User: The target is a SpoIIAA-like protein from Reichenbachiellaceae: MAGYSLINHKGKEILYVDYTGMGKDEILKVMDDATAYALELNRPMLRLSNMTDVFAVKEVVEKAKESGKTTNHLTIKRAAVGITGAKKVLFNAFNRFSGNNTRAFDSVDDAKDWLVI

The starting binder is a nanobody: EVQLVESGGGVVQPGRSLRLSCAASGFLLYYFILHWVRQAPGKGLEWIGNIRSHDPIKYNPSLKSLVTISRDDSTNTLYLQMNSLRAEDTAIYYCARGPAKRRLRRPKKGTMNYWGKGTLVTVSS

Co-folded model of the target and the binder:
């Protein structure tokens, strides 16, 4: 089962990756699969990651940085939901990494609305 | 530019072993499914196996005991080890990149997007 999809919101395409409730090994696999998908599409994209109920671990943050380096040239805007509690520290560190400007939102709907402006 | 270049072919005596290499450029092997395929004289293409991160390596059951596929991510190189070679193993050996793992709407069946030129292995006395 894929953890990612292309969705249409108000006429614009968003690459949505839903990590909700996944453990480390699933997240790493889904992130690599979504990265390969983005590279094969090879066109500018809006991106949304749902990190709800994700356990924050170093390996996931490092994989996210690698994915960002590989796909940053294809990324127009990036949003995340589910960035709560201790995850905020790791999120802020990730965002200071070059090319990983990701804006956090409280809901998927708010994130989608911001992505399409 | 995506490029795959096979090497390591040549004439080899029956019973010997041979390792083929496939050097990739323009993309990272890590992210994609990679295949080995061969074509013997006068025959169709025969799938040997594939490798993909996070999945077990898969082999054609008829060749499983004779071959080993591996990948070196630091050199971006795919390998095929072949053992106990016989005359029927004479073929052109290709490496190929399949599509990304899945498109979410309608994933296409494993069509290989990029192929190398192949390397000839001749098993002969």
């Amino acid at each position: 089962m894929a953890g990612y999809s292309l969705i249409n919101h108000k006429g614009k395409e968003i690459l949505y990756v839903d990590y909700t409730g996944m453990g480390k090994d699933e997240i790493l696999k889904v992130m690599d699969d979504a990265t390969a998908y983005a590279l094969e599409l090879n066109r500018p994209m809006l991106r949304l990651s749902n990190m709800t109920d994700v356990f924050a671990v170093k390996e996931v943050v490092e994989k996210a940085k690698e994915s960002g380096k590989t796909t940053n040239h294809l990324t127009i805007k990036r949003a995340a939901v589910g960035i709560t509690g201790a995850k905020k520290v790791l999120f802020n560190a990730f965002n200071r990494f070059s090319g990983n400007n990701t804006r956090a939102f409280d809901s998927v709907d708010d994130a989608k609305d911001w992505l399409v402006i | 530019e995506v490029q795959l270049v096979e090497s390591g072919g040549g004439v080899v005596q029956p019973g010997r072993s041979l390792r083929l290499s496939c050097a990739a450029s323009g993309f990272l092997l890590y992210y994609f499914i990679l295949h080995w395929v061969r074509q013997a004289p006068g025959k169709g293409l025969e799938w040997i196996g594939n490798i993909r991160s996070h999945d077990p390596i898969k082999y054609n059951p008829s060749l499983k005991s004779l071959v080993t596929i591996s990948r070196d991510d630091s050199t971006n190189t795919l390998y095929l080890q072949m053992n106990s070679l016989r005359a029927e193993d004479t073929a052109i050996y290709y490496c190929a990149r399949g599509p990304a793992k899945r498109r979410l709407r309608r994933p296409k069946k494993g069509t290989m997007n990029y192929w190398g030129k192949g390397t000839l292995v001749t098993v002969s006395s």

How does it sit on the target?

Advisor: The predictions cannot place it reliably, so there are no starting contacts to describe. Every structure and outcome here is computed, and none of these binders has been made or measured. Residues are numbered sequentially along each chain, not by an antibody scheme.

User: Is binding to the target diminished in the Tyr31→Phe + Asp55→Glu candidate?

Advisor: Yes, predicted binding is diminished, so the starting design remains the baseline. The binder loses a hydroxyl in CDR1, and an acidic side chain in CDR2 grows longer. Neither design has a dependable pose, so contacts cannot explain the drop.

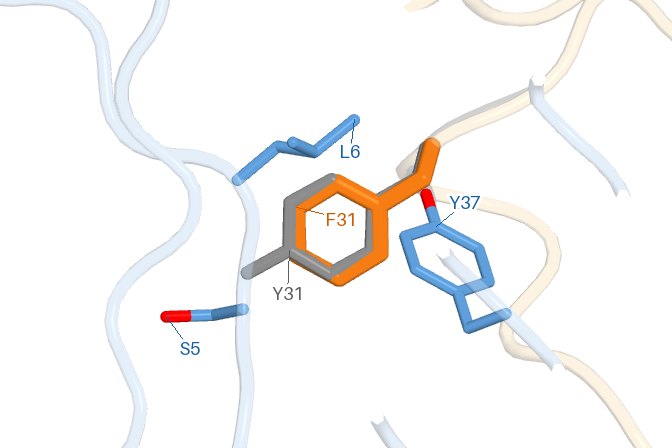
Tyr31→Phe near target Ser5, Leu6 and Tyr37, with the old binder laid onto the new pose, the old side chain gray, the new one orange and target residues blue. Each close-up shows one of several predicted models, with close polar atoms joined by dashes; the text follows the consensus of the predictions, so the two can differ.

User: True or false: Tyr31→Ser would cost the binder some of its binding.

Advisor: True, binding is predicted to fall, and the baseline stays. Serine keeps a hydroxyl but gives up the aromatic ring. The ring may be useful at this CDR1 position, though with the pose still unresolved that is only an inference.

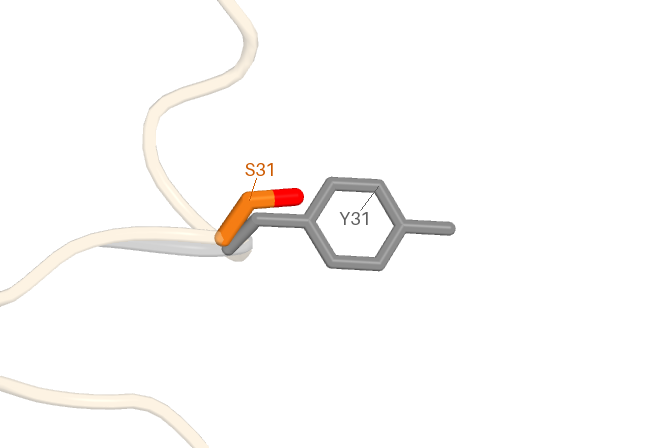
Tyr31→Ser, with the old binder laid onto the new pose and no target residue close enough to draw.

User: Does Pro99→Ile + Arg103→Gly make the binder bind better?

Advisor: Yes, predicted binding goes up, and this becomes the baseline. The binder now has a credible pose, in which its Ile99 grazes target Glu40 and its Gly103 makes no consistent contact. Removing a proline and adding a glycine both loosen a backbone, which may let CDR3 settle, but neither substitution can be credited separately.

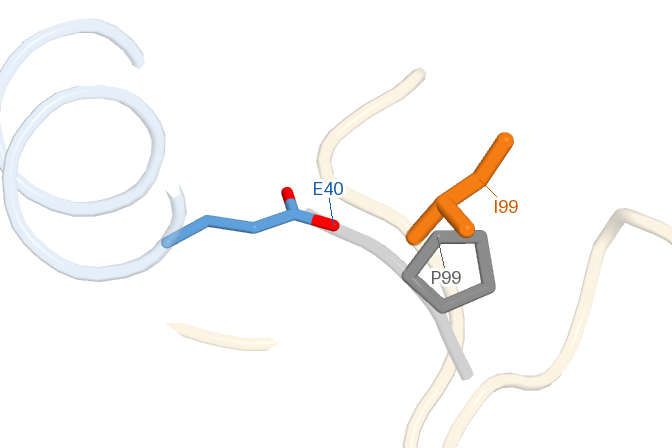
Pro99→Ile beside target Glu40.

User: Would the Arg102→Pro candidate bind less well than the baseline?

Advisor: No, it is predicted to bind far better, and it is carried forward. In CDR3, Arg102 forms a salt bridge with target Asp33 but also presses against target Lys29, another positive charge. Pro102 instead rests on target Tyr4 and Tyr37. Proline's ring suits aromatic surfaces, and it may also steady the loop.

Elsewhere, binder Arg97 gains a salt bridge with target Glu40, and binder Ala100 packs against the same residue, although binder Arg52 now comes close to the like charge of target Lys29. The benefit probably reflects this wider reseating as well as the local fit.

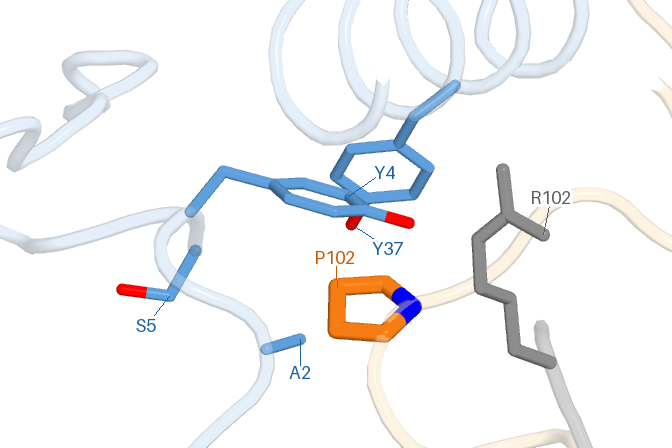
Arg102→Pro with target Ala2, Tyr4, Ser5 and Tyr37, the old binder laid onto the new pose.

User: Is binding diminished with Arg52→Lys + Lys101→Leu?

Advisor: No, computed binding is about the same, and the baseline is unchanged. In CDR2, Lys52 reproduces arginine's salt bridge with target Asp33 and its closeness to target Lys29. In CDR3, residue 101 only brushes target Tyr4 and Tyr37, whether lysine or leucine. Similar contacts fit the similar outcome.

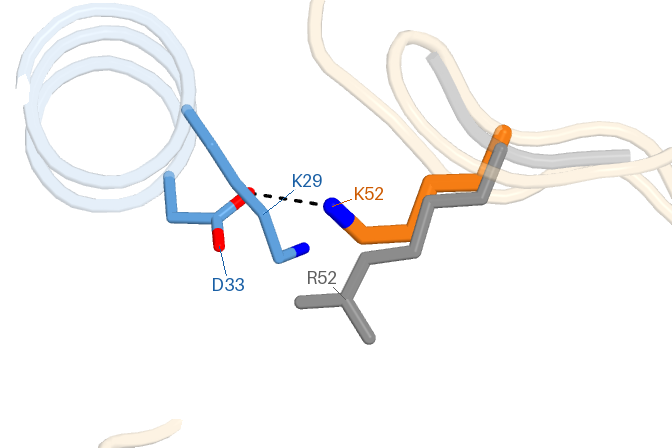
Arg52→Lys beside target Lys29 and Asp33.

User: True or false: Leu28→Pro + Lys101→Leu would cost some binding.

Advisor: False; it gains predicted binding and becomes the baseline. In CDR1, Leu28 has no lasting contact, whereas Pro28 lies against target Leu39, a nonpolar match. Binder residue 101 goes from light contact to a backbone hydrogen bond with target Tyr4.

Binder Gly103 also bonds backbone to backbone with that strand residue, binder Pro102 shifts from target Tyr4 to Ser5, and binder Arg52 is no longer near target Lys29. Leu101 brings no evident gain in its earlier pairing, which hints at a role for Pro28, but the two may act together.

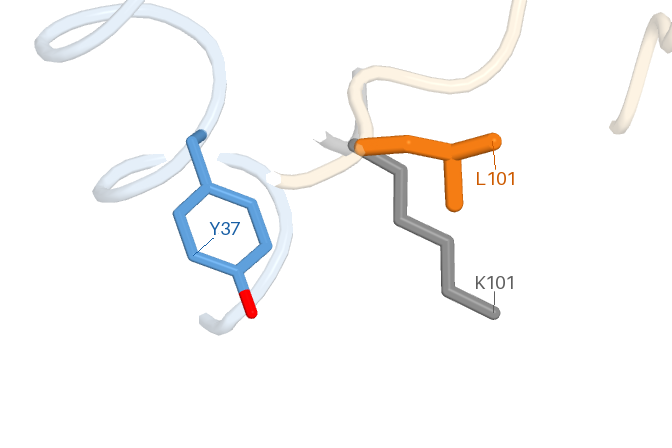
Lys101→Leu beside target Tyr37.

User: Does Leu101→Tyr improve binding?

Advisor: No, it is predicted to bind worse, so the binder keeps Leu101. The hydrogen bond to target Tyr4 survives, as a backbone bond can when the side chain changes. The contacts do not explain the loss; the larger ring may simply be harder to accommodate.

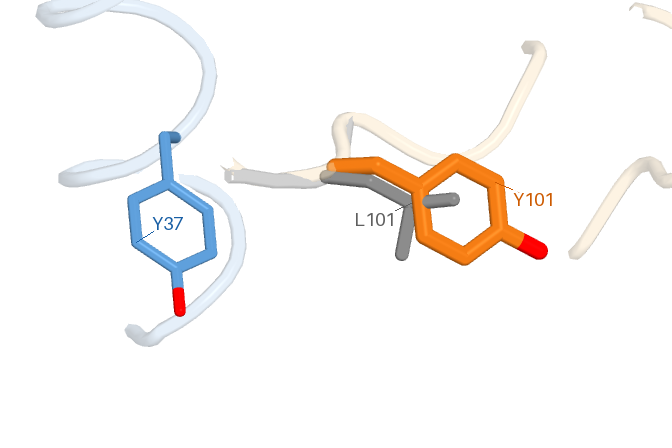
Leu101→Tyr beside target Tyr37.

User: Would Arg52→Lys + Asp55→Glu bind less well than the baseline?

Advisor: No, it is expected to bind about as well, and it is not carried forward. Binder Lys52 keeps the salt bridge with target Asp33 but brings positive charge near target Lys29 again. Binder Glu55 just reaches that lysine, where the shorter Asp55 has no regular contact. Either positive residue seems able to serve at position 52.

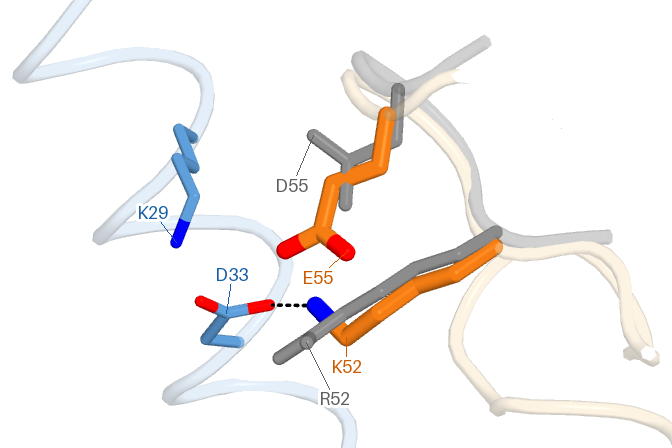
Arg52→Lys + Asp55→Glu with target Lys29 and Asp33.

User: Is binding diminished in the Tyr30→Arg candidate?

Advisor: Yes, modelled binding is diminished, and Tyr30 stays. This CDR1 tyrosine lies against target Asp32 and hydrogen-bonds to it and to target Lys63. Arginine turns to target Glu66 for a salt bridge, while packing is lost between binder His54 and target Asp32, and between binder Ile99 and target Glu40. The new charge pair apparently does not repay what is given up.

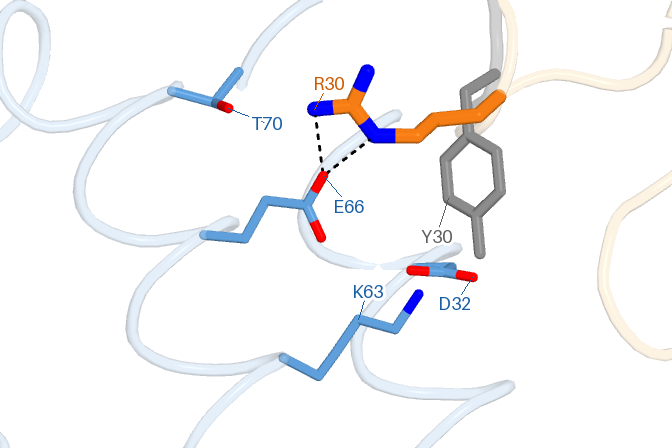
Tyr30→Arg among target Asp32, Lys63, Glu66 and Thr70.

User: True or false: Phe32→Tyr would cost the binder some binding.

Advisor: True, and the predicted loss is large, so the baseline holds. In CDR1, Phe32 sits on target Ala36 and Leu39, a nonpolar patch of helix. With tyrosine, the binder can no longer be placed reliably. A plausible reason is that the added hydroxyl would be crowded or buried without a hydrogen-bond partner.

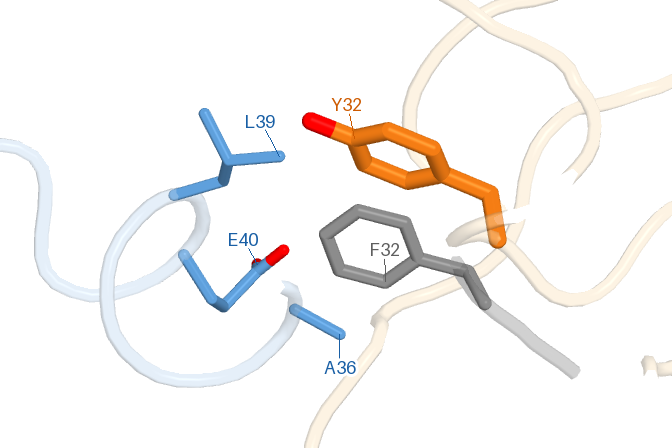
Phe32→Tyr with target Ala36, Leu39 and Glu40.

User: Does Phe32→Ala + Tyr114→Gly make it bind better?

Advisor: No, it is predicted to bind far worse, and neither substitution is kept. Alanine removes the ring that covers target Ala36 and Leu39, glycine removes a CDR3 side chain that skims target Glu40, and the pose becomes uncertain. Losing Phe32 is a likely cause, given that position's sensitivity, but Gly114 may contribute.

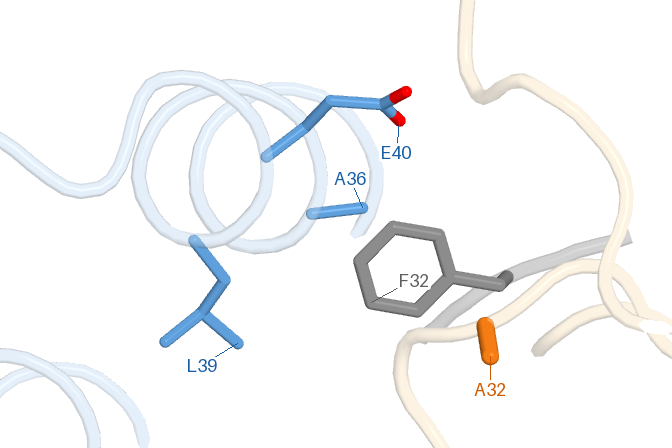
Phe32→Ala with target Ala36, Leu39 and Glu40.

User: Would Gly98→Ala + Lys109→Pro bind less well than the baseline?

Advisor: No, it is predicted to bind better, and it becomes the baseline. Little changes at the two CDR3 sites: residue 98 still touches target Glu40 lightly, and residue 109 still has no stable contact.

The gains lie between them, where binder Pro102 and Pro107 settle against target Tyr4 and binder Leu104 against target Met1. Binder Asn113 loses its hydrogen bond to target Glu40. Both substitutions restrict the backbone, so together they may favor a loop shape that fits the target.

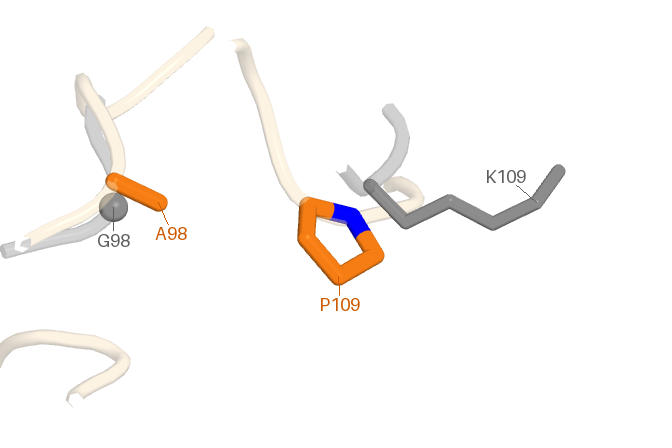
Gly98→Ala + Lys109→Pro, with no target residue near enough to draw.

User: Is binding diminished with Tyr31→Glu + Tyr114→Ala?

Advisor: Yes, predicted binding is greatly diminished, and both tyrosines stay. In the baseline, binder Tyr31 lies across target Asp32, Thr35 and Ala36, and binder Tyr114 hydrogen-bonds to target Glu40. The candidate has no trustworthy pose. Glutamate would replace a broad ring with a negative charge beside target Asp32, which may repel it, but that effect cannot be separated from losing Tyr114.

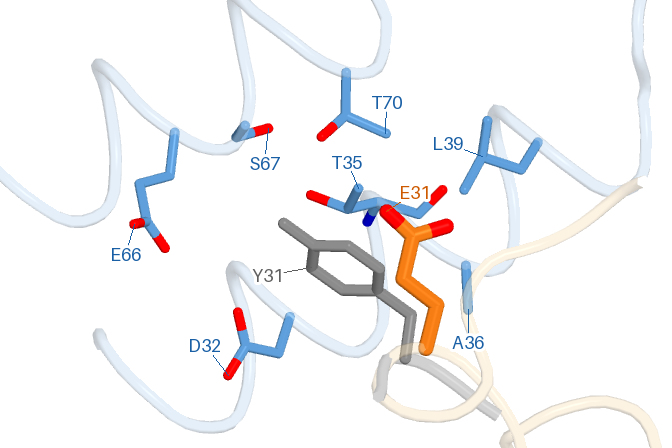
Tyr31→Glu laid onto the earlier design's pose, with target residues including Asp32, Thr35, Ala36 and Leu39.

User: True or false: Leu104→Ser + Met112→Leu would cost some binding.

Advisor: False; predicted binding is retained at about the same level, and the baseline stays. In CDR3, Leu104 rests on target Met1, while the smaller Ser104 brushes target Ala2 and Gly3. Binder residue 112 has no persistent contact in either form. The packing at the target's N-terminus therefore looks dispensable.

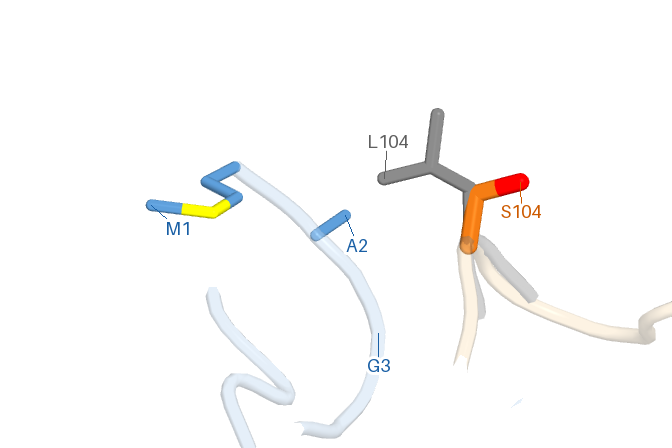
Leu104→Ser with target Met1, Ala2 and Gly3.

User: Does Ile99→Tyr make the binder bind better?

Advisor: No, computed binding is far worse, so Ile99 is kept. Isoleucine fits against target Glu40, which tyrosine only grazes. Further along CDR3, Pro102 leaves target Ser5, Gly103 loses its backbone bond to target Tyr4, and Leu104 leaves target Met1.

Binder Asp55 gains a salt bridge with target Lys29 and binder Asn113 a hydrogen bond to target Glu40, but these seem not to compensate. The bulky ring probably shifts the loop away from the target's strand.

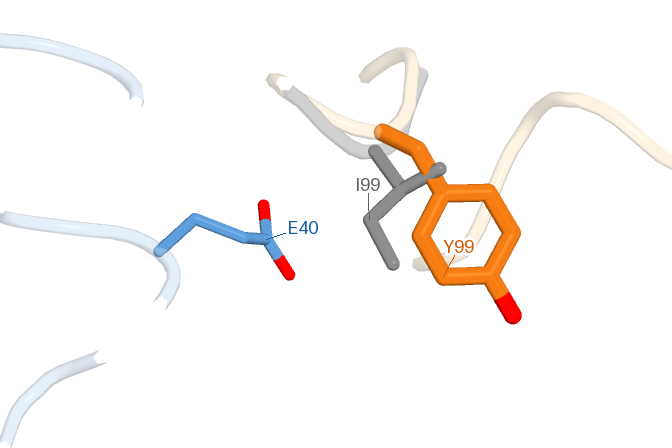
Ile99→Tyr beside target Glu40.

User: Which design is best overall?

Advisor: It is the baseline carrying Leu28→Pro + Gly98→Ala + Pro99→Ile + Lys101→Leu + Arg102→Pro + Arg103→Gly + Lys109→Pro. It is predicted to bind far better than the start, with a confidently modelled interface.

Its sequence is: EVQLVESGGGVVQPGRSLRLSCAASGFPLYYFILHWVRQAPGKGLEWIGNIRSHDPIKYNPSLKSLVTISRDDSTNTLYLQMNSLRAEDTAIYYCARAIALPGLRRPKPGTMNYWGKGTLVTVSS

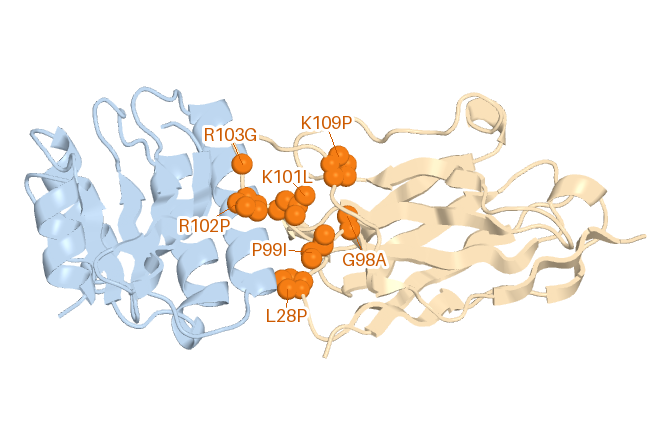
The whole final complex, with the target pale blue, the binder pale orange and the side chains that differ from the start as orange spheres.

User: What does this target want from a binder?

Advisor: The predictions favor CDR1 rings against the target's helix from Asp32 to Leu39: Tyr30 for hydrogen bonds, Tyr31 for broad packing, and Phe32, with Pro28 nearby, on the nonpolar patch. His54 in CDR2 adds packing and a hydrogen bond at target Asp32.

Positive side chains meet the target's acids, with binder Arg52 and Arg106 at target Asp33, binder Arg97 at target Glu40, and binder Arg105 at target Glu26. Lysine appears acceptable at binder position 52.

In CDR3, the predictions favor Ile99 and Ala100 against target Glu40, Pro102 against target Tyr4, Ser5 and Tyr37, and a loop shape that lets the backbones of Leu101 and Gly103 bond to target Tyr4.

On the binder, they disfavor tyrosine at 32, 99 or 101, arginine at 30 or 102, and designs that strip the ring from 31 or 32. Here, a salt bridge gained at the expense of close packing and hydrogen bonds is predicted to be a poor trade.